# Minibinder design against a Halpernia periplasmic heavy metal sensor

The surface covered by the binder was mostly helical, with a hydrophobic stretch of leucine, phenylalanine and methionine side chains bordered by acidic and basic residues. It belonged to a periplasmic heavy metal sensor from Halpernia, and the sequence used may represent one domain of that protein.

Target: MKTKIFFSSLILLFAINCMSAQNTSLLKMGFQERRAEIKKMSPKEKYEALKQFKEDLVLSELQIPEGQKDEFLQLYNEYQAKQREIKNKFKPTKDFANMTDDEANAELENSFEIGQQLLDLRRKYAEKFNQVIKPQKVLQLFQTEGMMRNKMMKHQMPRKK

Starting binder, 91 residues: MKKILKKAQKALDKKTKKERLKALDKAEKEAKKEKKKAKKKGDEEEAFDYTILATAIRILKKKLKAFKGDKHAINSVLMTAIVAFYYLDPD

Structure prediction before any mutation:
Amino acid sequence: MKTKIFFSSLILLFAINCMSAQNTSLLKMGFQERRAEIKKMSPKEKYEALKQFKEDLVLSELQIPEGQKDEFLQLYNEYQAKQREIKNKFKPTKDFANMTDDEANAELENSFEIGQQLLDLRRKYAEKFNQVIKPQKVLQLFQTEGMMRNKMMKHQMPRKK
Amino acid sequence: MKKILKKAQKALDKKTKKERLKALDKAEKEAKKEKKKAKKKGDEEEAFDYTILATAIRILKKKLKAFKGDKHAINSVLMTAIVAFYYLDPD
């Protein structure tokens, strides 16, 4: 049996305001208090915090030398932005169960097209990354990306558009 | 994993910036040690969880070093910690 911590995505979607940062007791929060504070974060604040976390995690896992960090991060951020752009192109306008056969077949073709575009992007950027880091580290980058994706999917953090 | 998380959270309760950074450094080193143990066991998921923990602690250290006492910097540290620990803390 799978033991998952299920955090309601509705809590993350209804984050209304930025911060309750006036109180130094926030450093002593328990789990439930931390969940409540995440609920208050705007989508932009969550995106920026997650972006910084991903950058630091990837730099540490790949052991990127200090002299290569700026060039690598420029490529990494560019790659992440282009991935987001492709994923945003293909958002269904209605529930699958409410589609006609023609609409569903068109959505199947769209899903294949987005999959192809993501693969092409990954191949293109594997070559670009390999100009800055060794190919073994490019493999580690993609492995790390997959592991991060799996962790984020389990927590269902809101996406920033 | 909970033990190291609690150490990192309690490090912020130390009286001085130097003491807080020293305690966080110890917690980060413990997380890296546990990551190495998990890798030796072939438990890649556990090793990645410790990678996440070590990264969260490192970000806290960076923000505390840059902290000048303004309210916005404190909020940035707390928000980063809250987001990172949210992923690690099982219900």
């Amino acid at each position: 049996m799978k033991t998952k911590i299920f955090f309601s995505s509705l809590i993350l979607l209804f984050a209304i305001n930025c911060m309750s940062a006036q109180n130094t007791s926030l450093l002593k929060m328990g789990f439930q208090e931390r969940r409540a504070e995440i609920k208050k974060m705007s989508p932009k604040e969550k995106y920026e915090a997650l972006k910084q976390f991903k950058e630091d995690l990837v730099l540490s896992e790949l052991q990127i030398p200090e002299g290569q960090k700026d060039e690598f991060l420029q490529l990494y951020n560019e790659y992440q932005a282009k991935q987001r752009e492709i994923k945003n192109k293909f958002k269904p306008t209605k529930d699958f169960a409410n589609m006609t056969d023609d609409e569903a077949n068109a959505e199947l073709e769209n899903s294949f097209e987005i999959g192809q575009q993501l693969l092409d992007l990954r191949r293109k950027y594997a070559e670009k990354f390999n100009q800055v880091i060794k190919p073994q580290k490019v493999l580690q980058l993609f492995q790390t990306e997959g592991m991060m994706r799996n962790k984020m999917m389990k927590h269902q953090m809101p996406r920033k558009k | 994993m909970k033990k190291i998380l609690k150490k990192a959270q309690k490090a912020l309760d130390k009286k001085t910036k130097k003491e807080r950074l020293k305690a966080l450094d110890k917690a980060e080193k413990e997380a890296k040690k546990e990551k190495k143990k998990a890798k030796k066991k072939g438990d890649e998921e556990e090793a990645f969880d410790y990678t996440i923990l070590a990264t969260a602690i490192r970000i806290l250290k960076k923000k505390l070093k840059a902290f000048k006492g303004d309210k916005h910097a404190i909020n940035s540290v707390l928000m980063t910690a809250i987001v990172a620990f949210y992923y690690l803390d099982p219900d």

The starting design made most of its contacts through helices 3 and 4. Each variant was built from the best design so far, called the parent, and compared with it. All structures and binding outcomes here came from computational prediction, not from experiment.

## 1. I52V and R58T

In helix 3, binder I52 packed on target F53 and K151, while R58 hydrogen-bonded to the backbone of target D56. The variant was expected to be a weaker binder. The pose shifted: V52 kept target F53 but traded K151 for F6, and T58 made no steady contact. The shorter side chains may have covered less of the surface, though their effects were not separated.

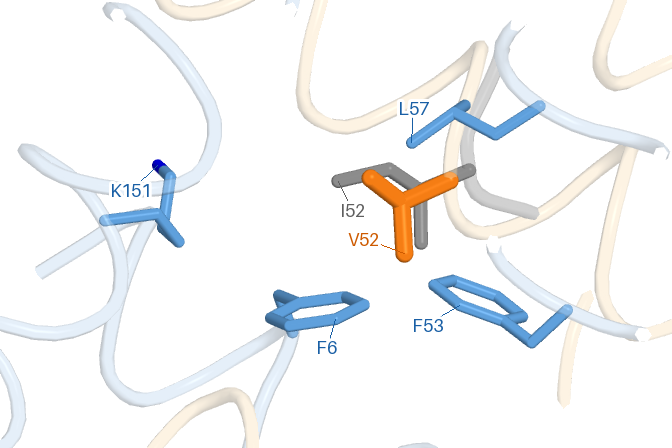
I52V near target F6, F53, L57 and K151, with the old side chain gray, the new one orange and target residues blue. These views use one predicted model apiece and draw its polar contacts as dashes; only those that persist from model to model count as bonds in the text.

## 2. M79A, A84P and Y86K

In helix 4, binder M79 lay against target M41, Y86 lay against target H155, and A84 had no steady partner. This combination was expected to be a stronger binder and became the parent.

In a shifted pose, A79 only grazed target L26, P84 packed on target F53, and K86 reached both I38 and H155. Binder T80 took over target M41, and binder Q9 gained target L27 and K28. Proline's nonpolar ring and lysine's long hydrocarbon stem may have suited these hydrophobic partners, but no single mutation could be credited.

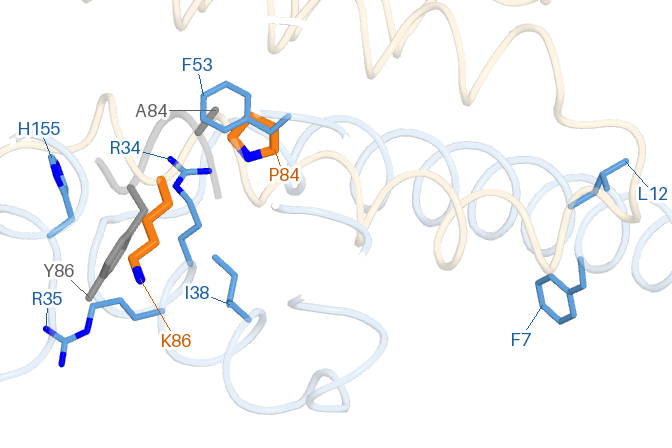
Y86K and A84P, with target residues including I38, F53 and H155.

## 3. K3E, K10E and Y87I

Binder K3 and K10 in helix 1 had no steady contacts, whereas Y87 in helix 4 packed on target L50, F53, M152 and H155. A weaker binder was expected. The pose was different, with I87 on target L50 and M148 and neither glutamate engaged. Isoleucine probably could not span the patch covered by the aromatic ring, although the charge reversals may also have mattered.

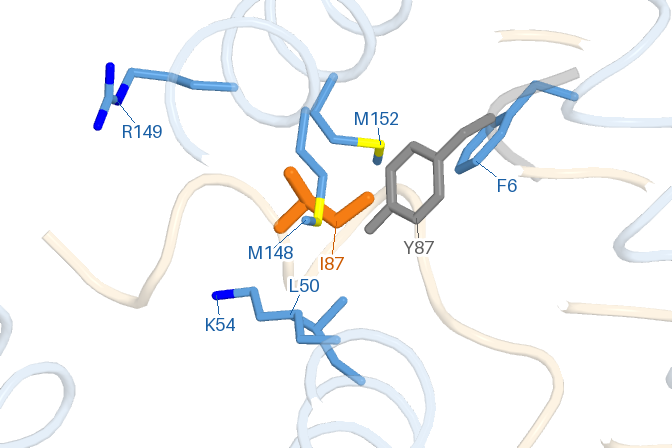
Y87I near target L50, M148 and M152, with the old binder laid onto the new pose.

## 4. T55V and V83L

Binder T55 in helix 3 rested on target F53, D56 and L57, and V83 in helix 4 on target I38, M41 and A49. The pair was expected to make a weaker binder. V55 kept the same partners, while L83 exchanged target M41 for L50, and binder T80 also lost M41. Leucine may have fitted valine's site poorly.

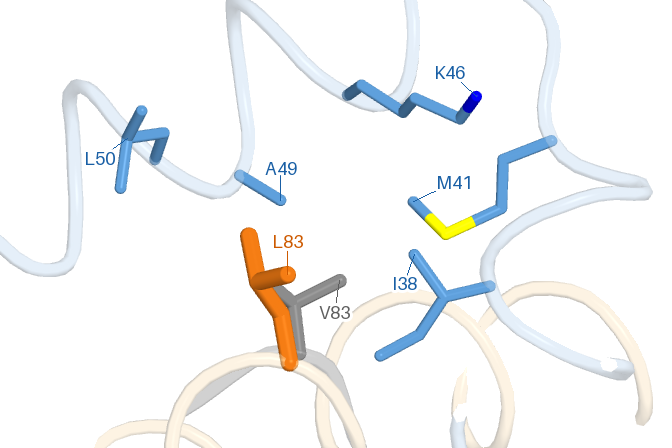
V83L among target I38, M41, A49 and L50.

## 5. R58S, K71R and A79Y

Binder R58 bonded to the backbone of target D56. In helix 4, K71 touched target M19 and A79 grazed target L26. The result was expected to be a weaker binder. S58 and R71 had no steady partners, while Y79 packed on target I38, M41, K46 and A49. Its bulk may have driven the accompanying pose shift, in which binder T80 lost target M41 and I52 lost target K151.

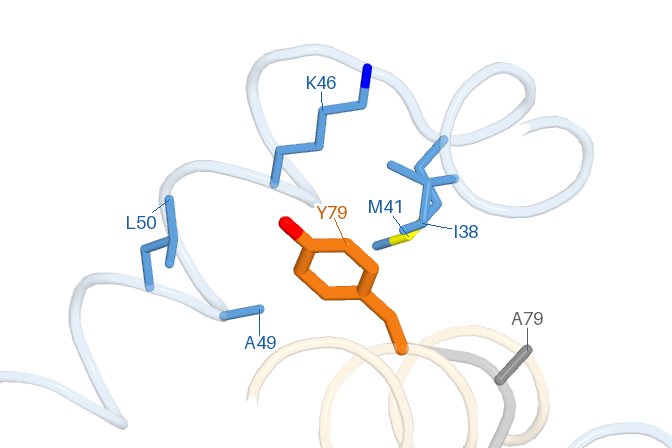
A79Y near target I38, M41, K46 and A49, with the old binder laid onto the new pose.

## 6. Q9D, L60K and F85L

Binder Q9 (helix 1), L60 (helix 3) and F85 (helix 4) all met target L27, L60 only lightly. Q9 also bonded to its backbone and packed on target K28. The variant was expected to bind more weakly. D9 and K60 made no steady contact, and L85 moved to target F53 as the pose shifted. Charged groups were probably poor neighbors for the target's leucine.

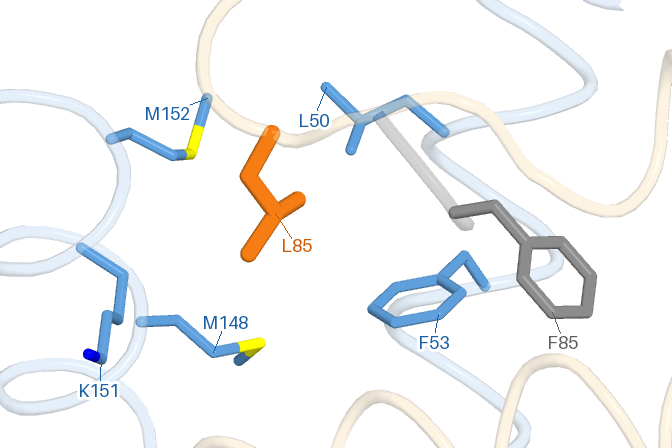
F85L near target L50, F53 and M152, with the old binder laid onto the new pose.

## 7. T51W and V83I

Binder T51 in helix 3 packed on target L57 and E61, hydrogen-bonding to the latter, while V83 sat against target I38, M41 and A49. A far weaker binder was expected. W51 kept those contacts and added target T144, but I83 only brushed its neighbors, and binder Q9 and F48 lost packing. The added bulk may have forced the shift in pose.

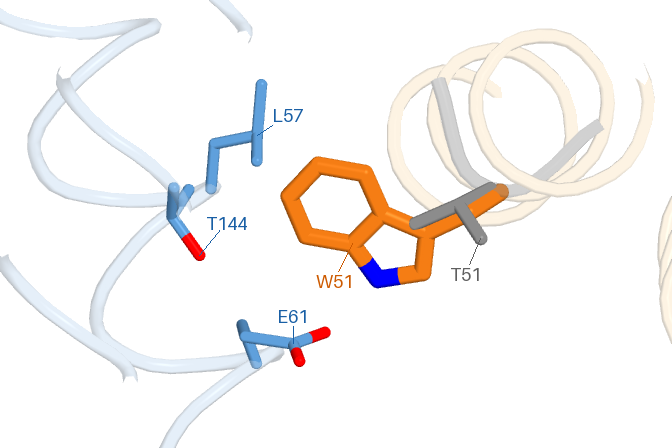
T51W near target L57, E61 and T144, with the old binder laid onto the new pose.

## 8. K86Y and Y87I

Binder K86 touched target I38 and H155, beside Y87 on its four-residue patch. These mutations were expected to give a weaker binder. The pose shifted, and Y86 packed on target F31, R34, R35 and I38, with a hydrogen bond to R35. I87 kept only target M152, so the new ring apparently did not make up for the one removed.

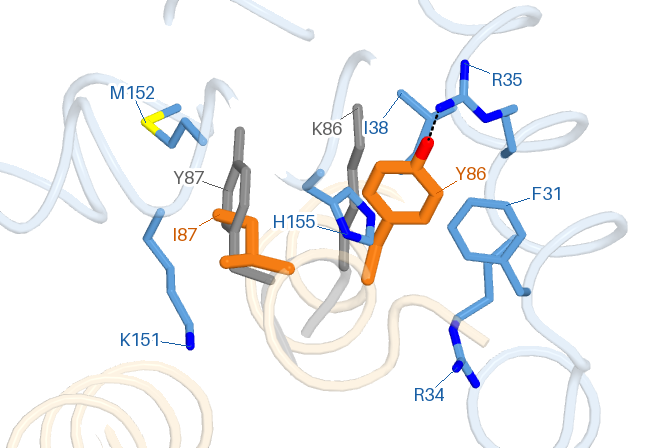
K86Y and Y87I, with target F31, R34, R35, I38 and M152.

## 9. D49E and N75S

Binder D49 in helix 3 formed a salt bridge with target K151, and N75 in helix 4 grazed target Q22 and N23. Despite the conservative chemistry, a weaker binder was expected. E49 kept the bridge and S75 had no steady partner. The pose shifted and binder T80, V83 and D89 each lost a contact, for reasons the mutated sites did not reveal.

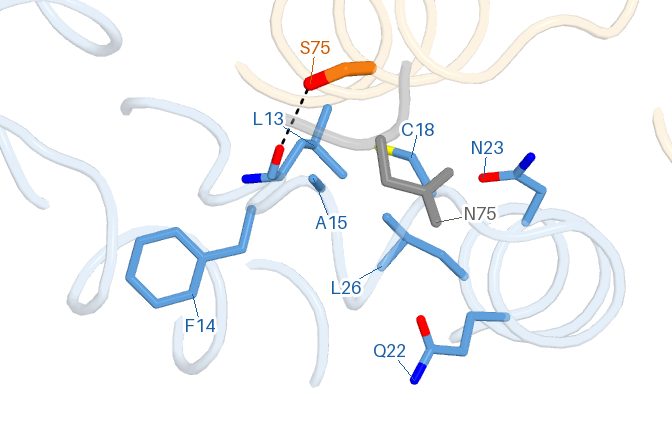
N75S near target Q22, N23 and L26.

## 10. T55V and N75P

Binder T55 lay on target F53, D56 and L57, while N75 made only glancing contact with target Q22 and N23. This variant was expected to be a stronger binder and replaced the parent.

V55 kept all three partners, and P75 had no steady contact. Binder D13 gained a salt bridge to target K28, L60 packed on target L27, and I82 reached target M41, although R58 lost its hydrogen bond. Valine puts a methyl in place of threonine's hydroxyl, which may have suited the two nonpolar neighbors. However, T55V also appeared in variant 4, so the gain could not be assigned to it alone.

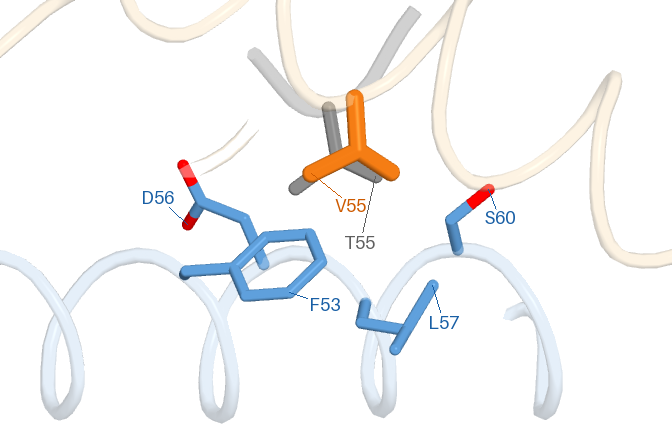
T55V beside target F53, D56, L57 and S60.

## 11. T80P, I82M and Y87I

In helix 4, binder T80 touched target M41, I82 packed on target L26, R34, I38 and M41, and Y87 covered its usual patch. The variant was expected to be a far weaker binder. P80 kept its partner, but M82 retained only target R34, and I87 only F53 and M152. The pose shifted and binder Q9 lost its contacts. Reduced hydrophobic packing along helix 4 was a plausible cause.

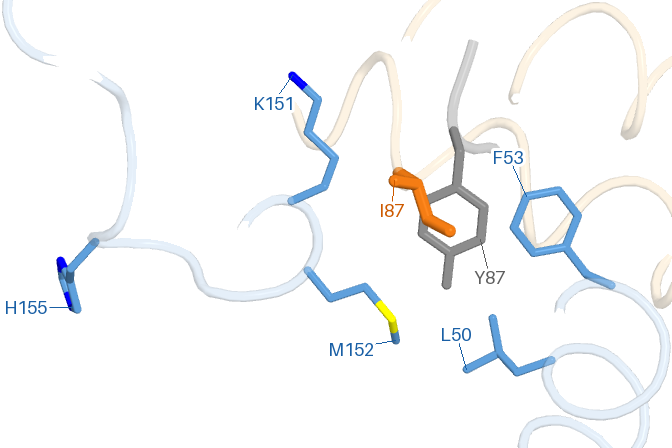
Y87I near target L50, F53, M152 and H155.

## 12. T51A and Y87I

Binder T51 packed on target L57 and bonded to E61, and Y87 spanned target L50, F53, M152 and H155. Trimming both was expected to produce a weaker binder. In a shifted pose, A51 made only faint contact, while I87 gained target K151 but lost L50 and H155. Losing threonine's hydroxyl and tyrosine's reach may both have contributed.

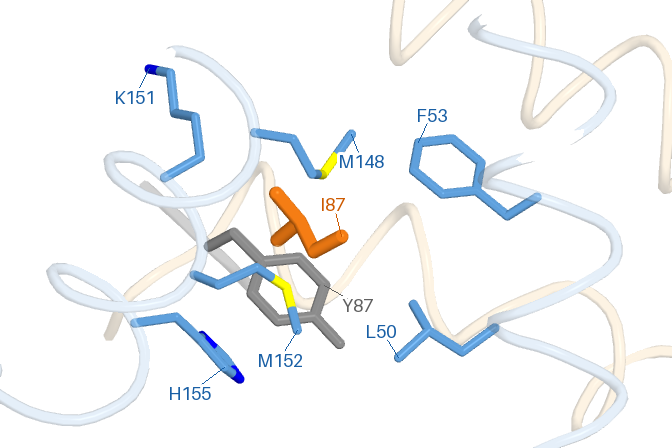
Y87I with target L50, F53, K151, M152 and H155.

## 13. K36A, S76K and Y87I

Of these binder residues, only Y87 had steady target contacts, unlike K36 (helix 2) and S76 (helix 4). The expectation was a far weaker binder. A36 stayed unengaged, and K76 formed a salt bridge with target E45. I87 held only target F53, and binder Q9 came away as the pose shifted. The new charge pair apparently could not offset the lost packing.

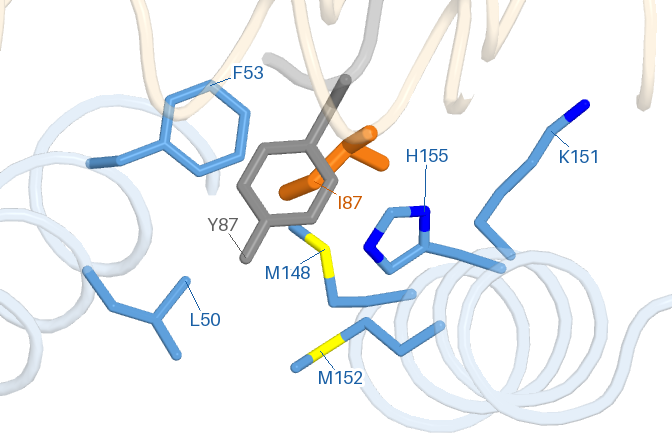
Y87I beside target L50, F53, M148 and M152.

## 14. H72R and V83L

Binder H72 in helix 4 had no steady partner, and V83 packed on target I38, M41 and A49. The variant was expected to be a weaker binder. R72 skimmed target S20 and N23. L83 packed on target A49 and L50 but lost I38 and M41, again suggesting that valine fitted this site better.

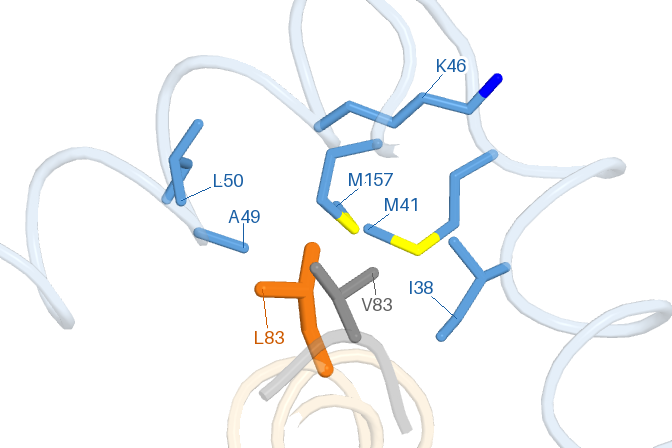
V83L with target I38, M41, K46, A49 and L50.

## 15. H72R, I74P and Y87I

Binder H72 and I74 in helix 4 lacked steady contacts, while Y87 had its four target partners. A far weaker binder was expected from this set. With the pose shifted, R72 grazed target S20 and A21, P74 was unengaged, and I87 only brushed target L50. Binder Q9 also detached. Loss of the ring probably contributed, and proline may have disturbed the helix.

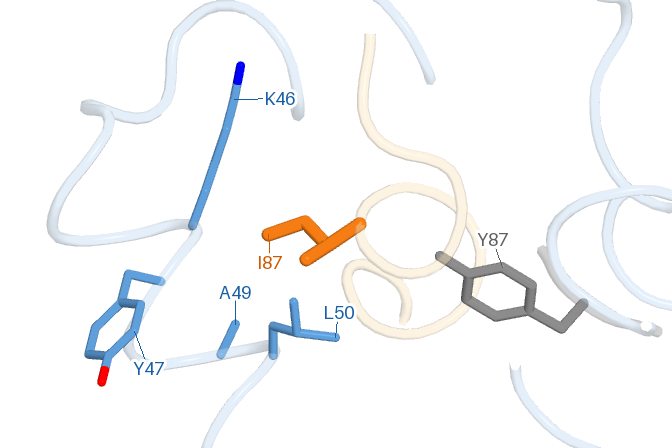
Y87I near target K46, Y47, A49 and L50, with the old binder laid onto the new pose.

## 16. R20Q, T80K and D89W

Binder R20 in helix 2 grazed target N23, and T80 touched target M41. D89, in the terminal loop, packed on target F31 and R34, formed a salt bridge with R34, and bonded through its backbone to H155. The variant was expected to be a far weaker binder. Q20 and K80 had no steady partners, W89 only skimmed target H155, and the pose shifted. Removing the acid probably released an anchor, while lysine may have suited the target's methionine poorly.

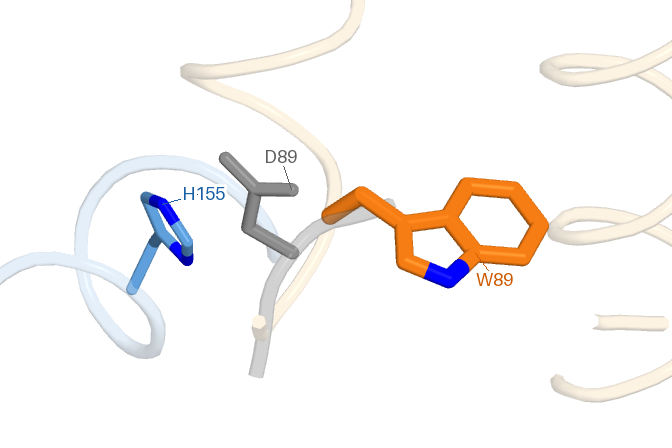
D89W near target H155, with the old binder laid onto the new pose.

## 17. I82M and V83L

Binder I82 and V83 shared target I38 and M41, with I82 also on L26 and R34, and V83 on A49. Replacing both was expected to give a weaker binder. The pose shifted, leaving M82 on target R34 alone and L83 in loose contact. The compact, beta-branched originals had probably filled this surface more closely.

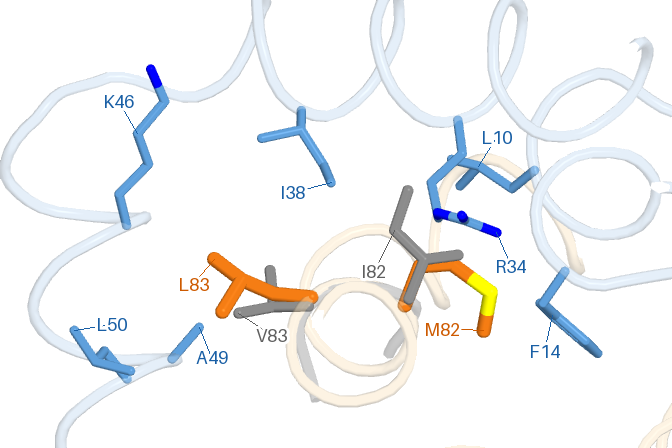
I82M and V83L near target R34, I38, A49 and L50, with the old binder laid onto the new pose.

## The final design and what the target favored

Variant 10 was the best overall, carrying T55V, N75P, M79A, A84P and Y86K. It was expected to be a far stronger binder than the starting design, and its interface was predicted with confidence.

Final binder: MKKILKKAQKALDKKTKKERLKALDKAEKEAKKEKKKAKKKGDEEEAFDYTILAVAIRILKKKLKAFKGDKHAIPSVLATAIVPFKYLDPD

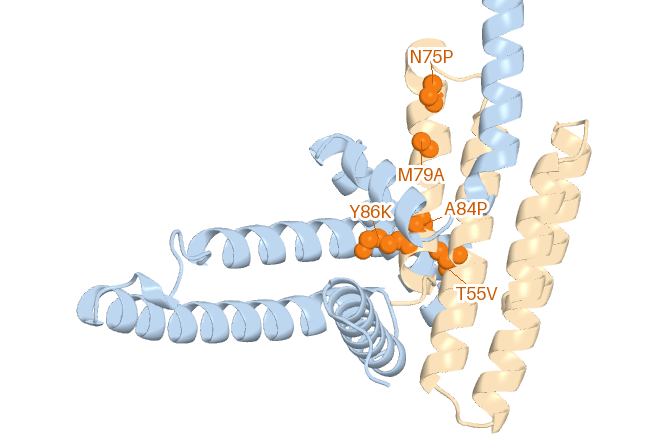
The final complex, with the target pale blue, the binder pale orange and side chains that differ from the start as orange spheres.

The predictions favored close hydrophobic packing along binder helix 4: beta-branched I82 and V83 against target I38 and M41, P84 against target F53, and aromatic Y87 across target L50, F53, M152 and H155. In helix 3, nonpolar F48, I52, V55 and I59 together covered target F53, L57, M147 and M148. Binder Q9, L12, L60 and F85 surrounded target L27.

Around this core, the favored design placed acids at binder 13, 49 and 89 against target K28, K151 and R34, and lysines at 35 and 62 against target E61 and D56. Binder T51 supplied a small hydrogen-bonding group to target E61.

The predictions disfavored variants with isoleucine at 87, larger side chains at 83, methionine at 82, tryptophan at 51 or 89, or new charges beside target L27. None of these changes was tested alone, so the repeated patterns at 83 and 87 were the firmest evidence. New contacts were not enough in themselves: a salt bridge from binder E45 to target K151 returned in several variants, all expected to be weaker binders.